Client: The target is a cyclic nucleotide-binding domain-containing protein from unclassified Bacteroidales, possibly just one domain of it.

Target sequence: MPDTSVMSLNKPNSQKALPDNGYAALLMKQLLKRGAILHSDIFEEIGHGKFFVIIGEDENGYVGFFFINSGISEFVAKKPKLAELQYSVSSKDYTFLSYDSFVGCHDIKPISKAKLISSINAKKTTVKGKLTPNDLVAIIIITANSS

Starting minibinder: LIKKLLKMFNKEEVEAAVKYLMRKLKKMLRRGASRSKIEKLVKILAIIAKNYPYARKRIRKFLKKFLKKFRKKYRR

Here is the predicted structure of the unmutated complex.
């Protein structure tokens, strides 16, 4: 079957067909829910993929998050004020985690909404799950109590 | 940002937060935790009562009993 569209062959550069604005709005509505747990490859200084949990956003277009780590560093373990800010989460409750892990409530990190959305559009960042209400409120209370 | 986070709970999260704080305060009192650690969490529970009127009566009832025991044990 001679398909003349072979001569007008559009290169596989049609990735621009993605509905960025509509898709981005939907993702922001879902992702800006506090407690969302994401995995991302965008943290270059770490050198591997990283889980993190969204805790809130500010009016300047930034989202605050905590990293989720499979262990507590010796540095953190030796400092009681830092160690008490590590919140344990079980891989039994969060089956996408390979290990029982810790939410590092000692260090709230910022990321711009634009960078976060871009990373999701590039498939470098994915939503993995959501904290239970109990875990979310505990993390927020721990953070509030540490200030 | 942190005070904002306490003001942004939905109803289920307020229930979870109130339960968490009440359990933790009771345990801390039983175990003789420091006065300042107890007072910090009482302050957080009071912030929740201020911002969520539908939980306020329940929190005030708890705090009335709790603070009475707290003062007795810590001899204010």
């Amino acid at each position: 079957m001679p398909d003349t569209s072979v001569m007008s062959l559009n290169k596989p550069n049609s990735q621009k067909a993605l509905p960025d604005n509509g898709y981005a709005a939907l993702l922001m509505k879902q992702l800006l829910k506090r407690g969302a747990i994401l995995h991302s490859d965008i943290f270059e200084e770490i050198g591997h993929g990283k889980f993190f949990v969204i805790i809130g956003e500010d009016e300047n277009g930034y989202v605050g998050f905590f990293f989720i780590n499979s262990g507590i560093s010796e540095f953190v373990a030796k400092k009681p004020k830092l160690a008490e800010l590590q919140y344990s989460v079980s891989s039994k409750d969060y089956t996408f985690l390979s290990y029982d892990s810790f939410v590092g409530c000692h260090d709230i990190k910022p990321i711009s909404k634009a960078k976060l959305i871009s990373s999701i559009n590039a498939k470098k960042t994915t939503v993995k799950g959501k904290l239970t209400p109990n875990d979310l409120v505990a993390i927020i209370i721990i953070t509030a109590n540490s200030s | 940002l942190i005070k904002k986070l306490l003001k942004m709970f939905n109803k289920e999260e307020v229930e979870a937060a109130v339960k968490y704080l009440m359990r933790k305060l009771k345990k801390m009192l039983r175990r003789g935790a420091s006065r300042s650690k107890i007072e910090k969490l009482v302050k957080i529970l009071a912030i929740i009562a201020k911002n969520y009127p539908y939980a306020r009566k329940r929190i005030r009832k708890f705090l009335k009993k709790f603070l009475k025991k707290f003062r007795k044990k810590y001899r204010r």

Consultant: Every structure here is a computed model, and every binding outcome is a prediction drawn from those models.

Client: What happens when binder alanine 16 goes to isoleucine and lysine 40 to arginine?

Consultant: That variant ranks higher and becomes the parent sequence. In helix 2, Ile16 keeps alanine's contacts with target Pro133 and Val137 and adds Asn134, so the larger hydrophobic side chain probably covers this patch better. Arg40, like lysine, hydrogen-bonds to the target's Asn145 backbone.

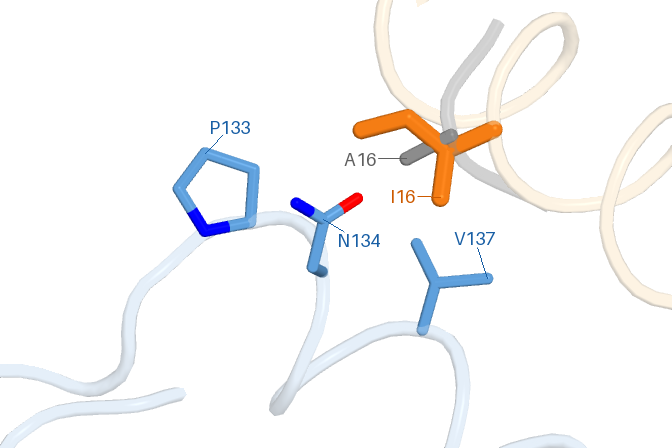
Alanine 16 to isoleucine beside Pro133, Asn134 and Val137, with the old side chain gray, the new orange and target residues blue. The close-ups each come from a single predicted structure, whose polar contacts are dashed; some don't hold up in repeat predictions, and the text doesn't count them.

Client: And leucine 5 to valine, lysine 43 to arginine and isoleucine 44 to alanine?

Consultant: It ranks far lower. Val5 still meets target Ile55 and adds Ile140, while position 43 stays off the interface. Ile44 rests against target Ala144 and Asn145, but alanine only grazes Asn145, so lost hydrophobic bulk may be the cost.

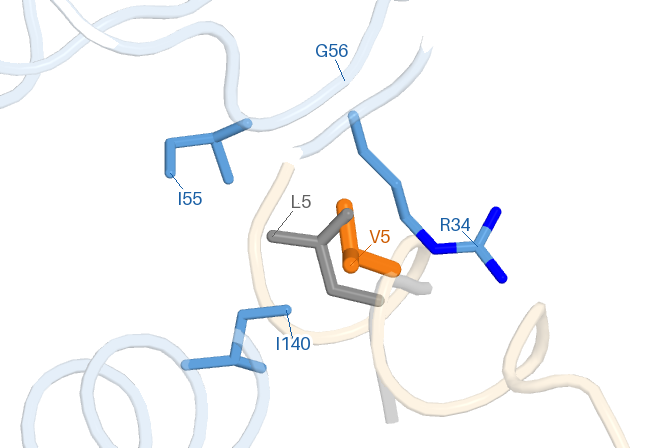
Leucine 5 to valine, with target Arg34, Ile55, Gly56 and Ile140.

Client: How about lysine 4 to histidine with asparagine 10 to tyrosine?

Consultant: By the model, it is much less likely to bind. His4 loses lysine's salt bridge to target Glu59, and binder Glu12 leaves target Pro133. Loop position 10 makes no lasting contact either way, so any effect there is unexplained.

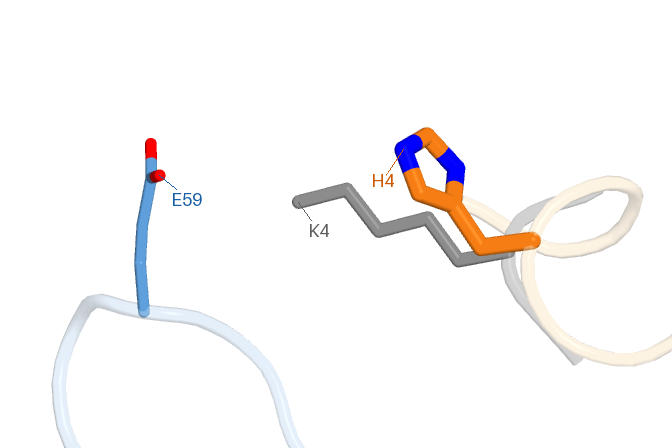
Lysine 4 to histidine, with target Glu59.

Client: What about lysine 4 to arginine and arginine 40 back to lysine?

Consultant: The ranking is about level, and the parent sequence stays. Arg4 only brushes target Glu57 and Asp58, suggesting the Glu59 bridge is dispensable. Lys40 keeps the hydrogen bond to target Asn145, which hints that Ile16 drove the earlier gain.

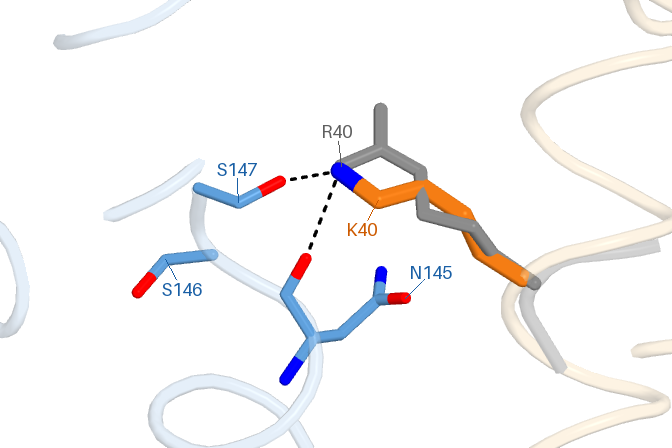
Arginine 40 to lysine, with target Asn145, Ser146 and Ser147.

Client: Take leucine 1 to phenylalanine, isoleucine 2 to leucine and tyrosine 20 to glutamate.

Consultant: This ranks far lower, with no reliable placement on the target. In the parent sequence, Leu1 meets target Gly56, Ile2 meets Thr143 and Ala144, and Tyr20 covers Ala138 and Ile141. A charge on that last, nonpolar patch is a plausible culprit.

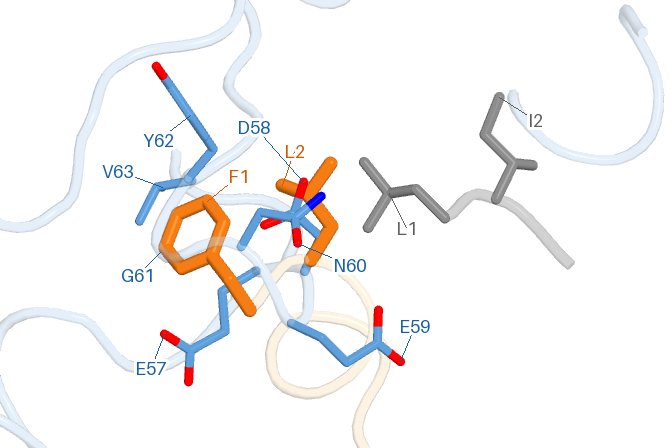
Leucine 1 to phenylalanine and isoleucine 2 to leucine, overlaid on the parent sequence's pose near target Glu57 through Val63.

Client: What of leucine 1 to methionine, leucine 5 to valine and isoleucine 44 to alanine?

Consultant: The model makes binding much less likely. Met1 reaches beyond target Gly56 to Glu57, Asp58 and Gly64, but Val5 trades Ile55 for Ile140, and Ala44 loses Ala144. Both variants shrinking positions 5 and 44 fall steeply, though neither separates the two swaps.

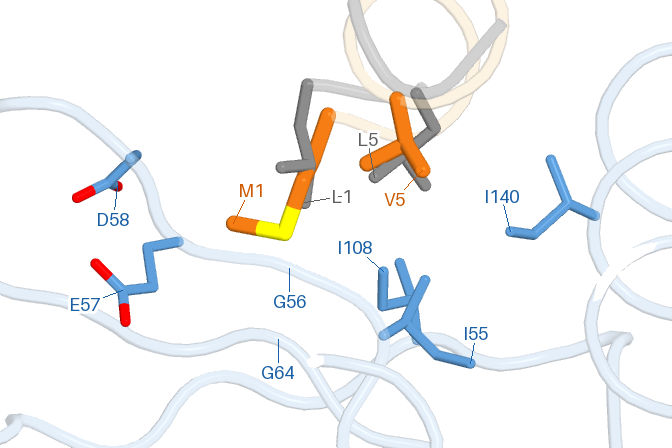
Leucine 1 to methionine and leucine 5 to valine, near target Ile55, Gly56, Ile108 and Ile140.

Client: Suppose we swap lysine 4 to glutamine and glutamate 13 to glutamine.

Consultant: It ranks lower. Gln4 loses the salt bridge to target Glu59. Gln13 still lies against target Val137 but, being neutral, loses the bridge to Arg34. Since Lys4 seems replaceable, that second loss probably matters more.

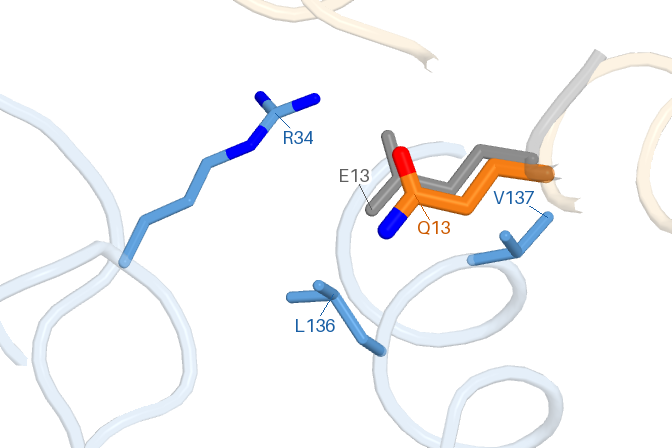
Glutamate 13 to glutamine, with target Arg34, Leu136 and Val137.

Client: And leucine 5 to phenylalanine with glutamate 12 to aspartate?

Consultant: Binding is less likely, by the model. Phe5 keeps target Ile55 and adds Gly56 and Ile108, while the shorter Asp12 loses Pro133. Extra contacts at one site evidently do not guarantee a better design.

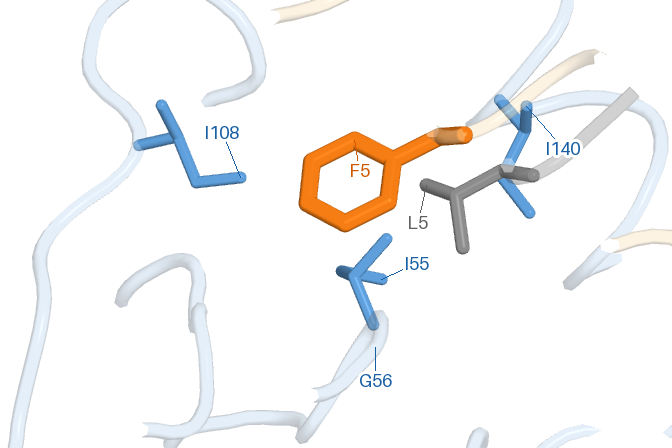
Leucine 5 to phenylalanine, with target Ile55, Gly56, Ile108 and Ile140.

Client: How do glutamate 13 to phenylalanine and alanine 17 to threonine fare?

Consultant: They rank far lower, and the binder's position becomes uncertain. Phenylalanine cannot form glutamate's salt bridge with target Arg34. Ala17 only skims target Val137 and Ile141, where a larger, polar threonine may also fit poorly.

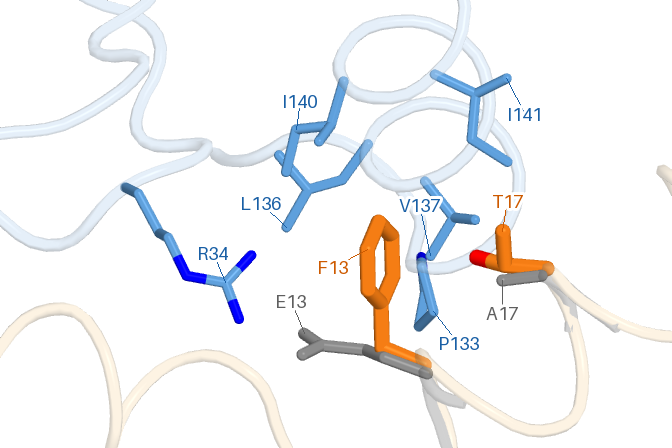
Glutamate 13 to phenylalanine and alanine 17 to threonine, overlaid on the parent sequence's pose near target Arg34, Val137 and Ile141.

Client: What about leucine 1 to lysine and glutamate 13 to lysine?

Consultant: Predicted binding is much less likely, with no dependable pose. Lysine replaces the leucine beside target Gly56, and a positive charge replaces Arg34's acidic partner, which could turn attraction into repulsion.

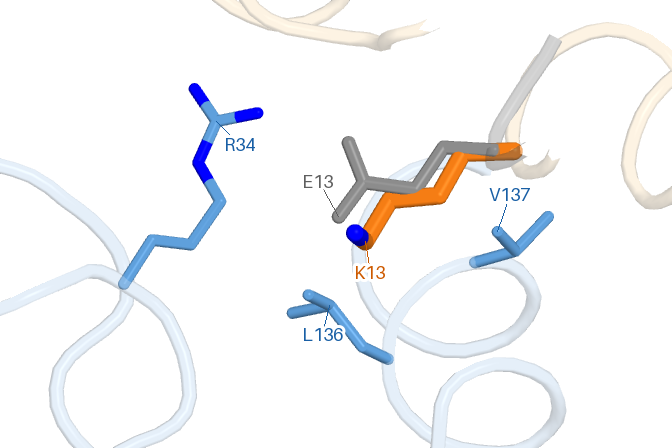
Glutamate 13 to lysine, with target Arg34, Leu136 and Val137.

Client: Consider glutamate 12 to histidine, glutamate 13 to leucine and arginine 40 to leucine.

Consultant: The variant ranks far lower, and the binder shifts. His12 leaves target Pro133, and Leu13 moves there, giving up Arg34 and Val137. Leu40 touches target Asn145 without hydrogen bonding. Binder Met8 also loses its backbone hydrogen bond to Arg34, so several polar anchors disappear together.

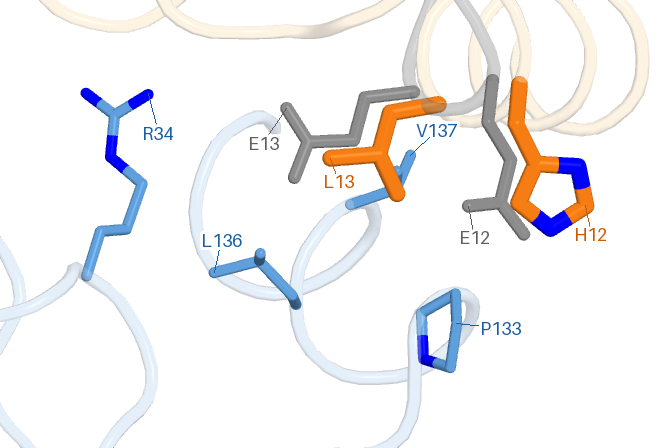
Glutamate 13 to leucine and glutamate 12 to histidine, with target Arg34, Pro133, Leu136 and Val137.

Client: And glutamate 12 to aspartate with alanine 17 to glycine?

Consultant: That is much less likely to bind, by the model. Asp12 again misses target Pro133, and Gly17 keeps only a faint touch on Val137. Glycine may also loosen helix 2.

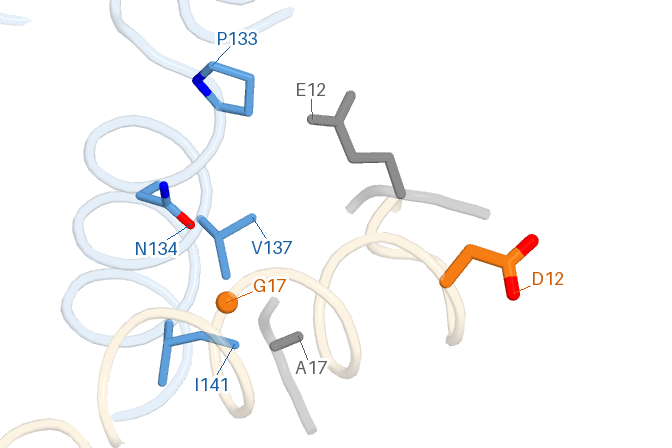
Alanine 17 to glycine and glutamate 12 to aspartate, with target Pro133, Asn134, Val137 and Ile141.

Client: What follows from isoleucine 2 to valine and glutamate 13 to arginine?

Consultant: A far lower ranking, without a trustworthy pose. Valine offers less bulk where Ile2 meets target Thr143 and Ala144, and Arg13 would probably repel target Arg34.

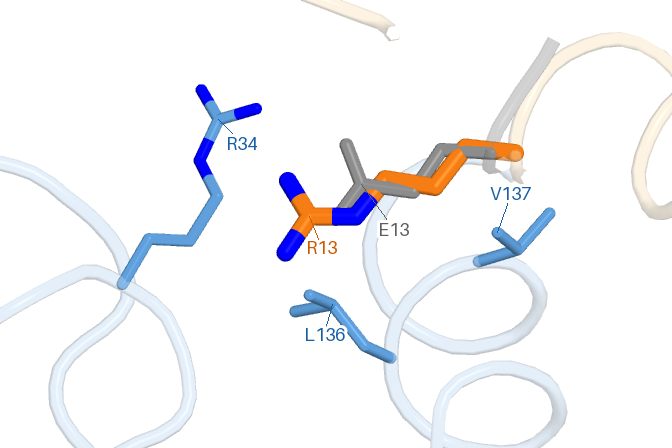
Glutamate 13 to arginine, with target Arg34, Leu136 and Val137.

Client: How about leucine 1 to methionine, methionine 8 to glutamate and methionine 28 to glutamine?

Consultant: It ranks higher and becomes the parent sequence. Glu8, in the loop after helix 1, keeps the backbone hydrogen bond to target Arg34 and adds a salt bridge, while binder Phe9 also settles against that arginine. Met1 leaves target Gly56 and only skims Asp58 and Ile108, Gln28 stays off the interface, and binder Lys4 loses its bridge. The new charge pair is the likeliest benefit, though it is not isolated.

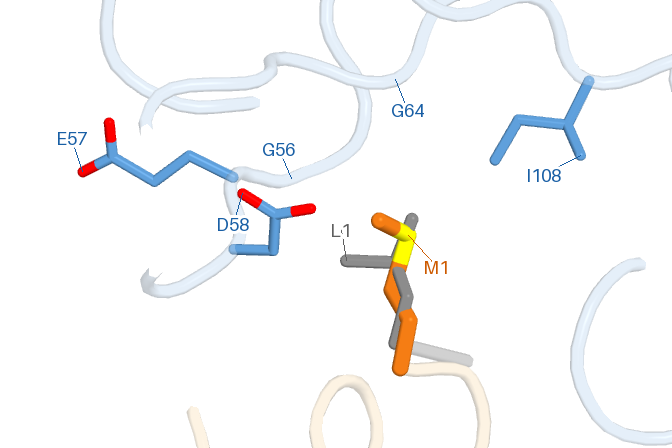
Leucine 1 to methionine, with target Gly56, Glu57, Asp58, Gly64 and Ile108.

Client: And phenylalanine 9 to methionine with lysine 26 to leucine?

Consultant: This one ranks lower. Phe9 spans target Arg34, Val137 and Ile140, whereas methionine merely brushes Arg34. Position 26 is outside the interface, so losing the broad ring is the probable cause.

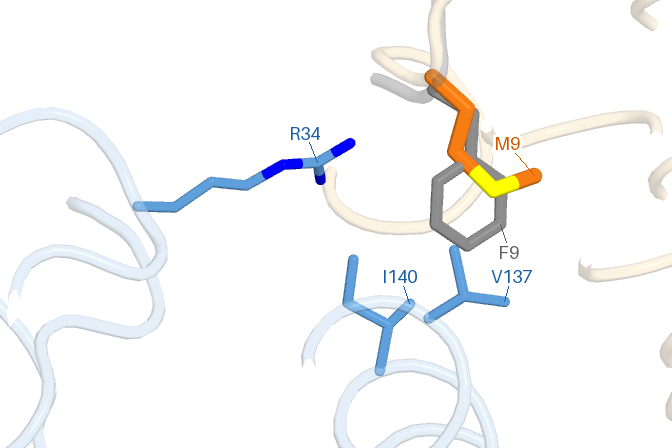
Phenylalanine 9 to methionine, with target Arg34, Val137 and Ile140.

Client: What about tyrosine 20 to arginine and arginine 40 to histidine?

Consultant: The model finds binding much less likely, in a different pose. Arg20 abandons target Ala138 and Ile141 for Pro133 and Asn134. His40 moves from the edge of target Asn145 to Tyr87 and hydrogen-bonds to the Glu84 backbone. Again, a charge at 20 seems ill suited to tyrosine's nonpolar patch.

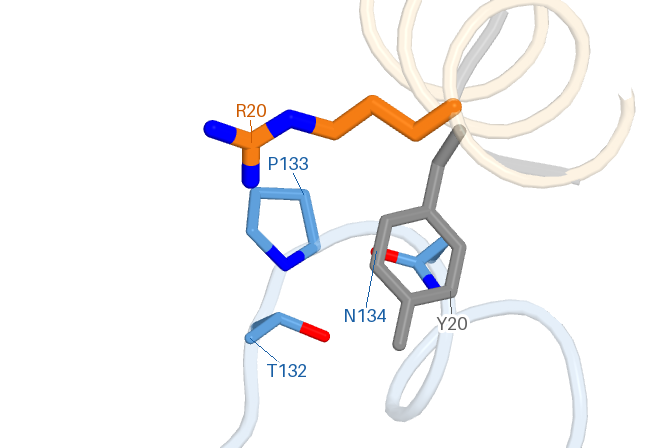
Tyrosine 20 to arginine, with the old binder overlaid on the new pose near target Thr132, Pro133 and Asn134.

Client: And leucine 5 to threonine, phenylalanine 9 to methionine and glutamate 15 to arginine?

Consultant: Its ranking is lower. Thr5 keeps target Ile140 but loses Ile55 and the backbone hydrogen bond to Arg34. Met9 again only grazes Arg34, and binder Glu8 loses its salt bridge. Position 15 makes no lasting contact, so disruption around Arg34 probably explains the drop.

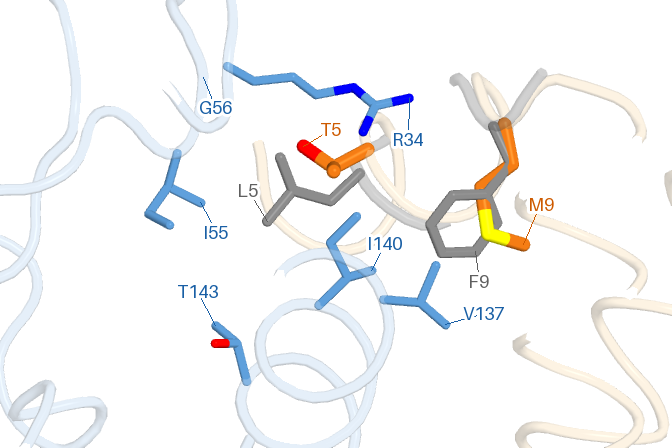
Leucine 5 to threonine and phenylalanine 9 to methionine, near target Arg34, Ile55, Val137 and Ile140.

Client: Which design is best overall?

Consultant: The one carrying Met1, Glu8, Ile16, Gln28 and Arg40. It ranks far higher than the start, with a confidently predicted interface.

Final sequence: MIKKLLKEFNKEEVEIAVKYLMRKLKKQLRRGASRSKIERLVKILAIIAKNYPYARKRIRKFLKKFLKKFRKKYRR

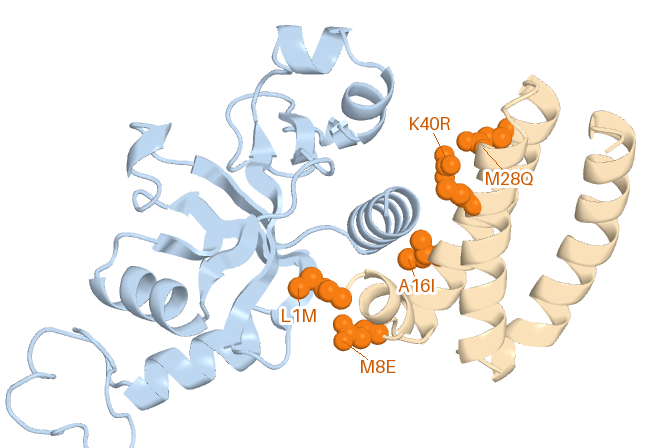
The final complex, with the target pale blue, the binder pale orange and side chains differing from the start as orange spheres.

Client: What does this target want from a binder?

Consultant: The predictions favor hydrophobic cover along the target helix from Pro133 to Asn145. Binder Ile16 sits over Pro133 and Val137, aromatic Phe9 over Val137 and Ile140, and Tyr20 and Leu21 over Ile141. Ile2, Leu6 and Ile44 gather at Ala144, Leu5 links Ile55 and Ile140, and Glu12 has the length to reach Pro133.

They also favor acidic residues near target Arg34, which pairs with binder Glu8 and hydrogen-bonds to the backbone at 5 and 8. Every variant replacing Glu13 ranks lower, although the final model shows it only against Val137.

Since swaps always come in groups, individual effects remain inferences. Still, the predictions argue against a positive charge at 13, either charge at 20, shortening Glu12, shrinking Leu5 and Ile44 together, and giving up the ring at 9.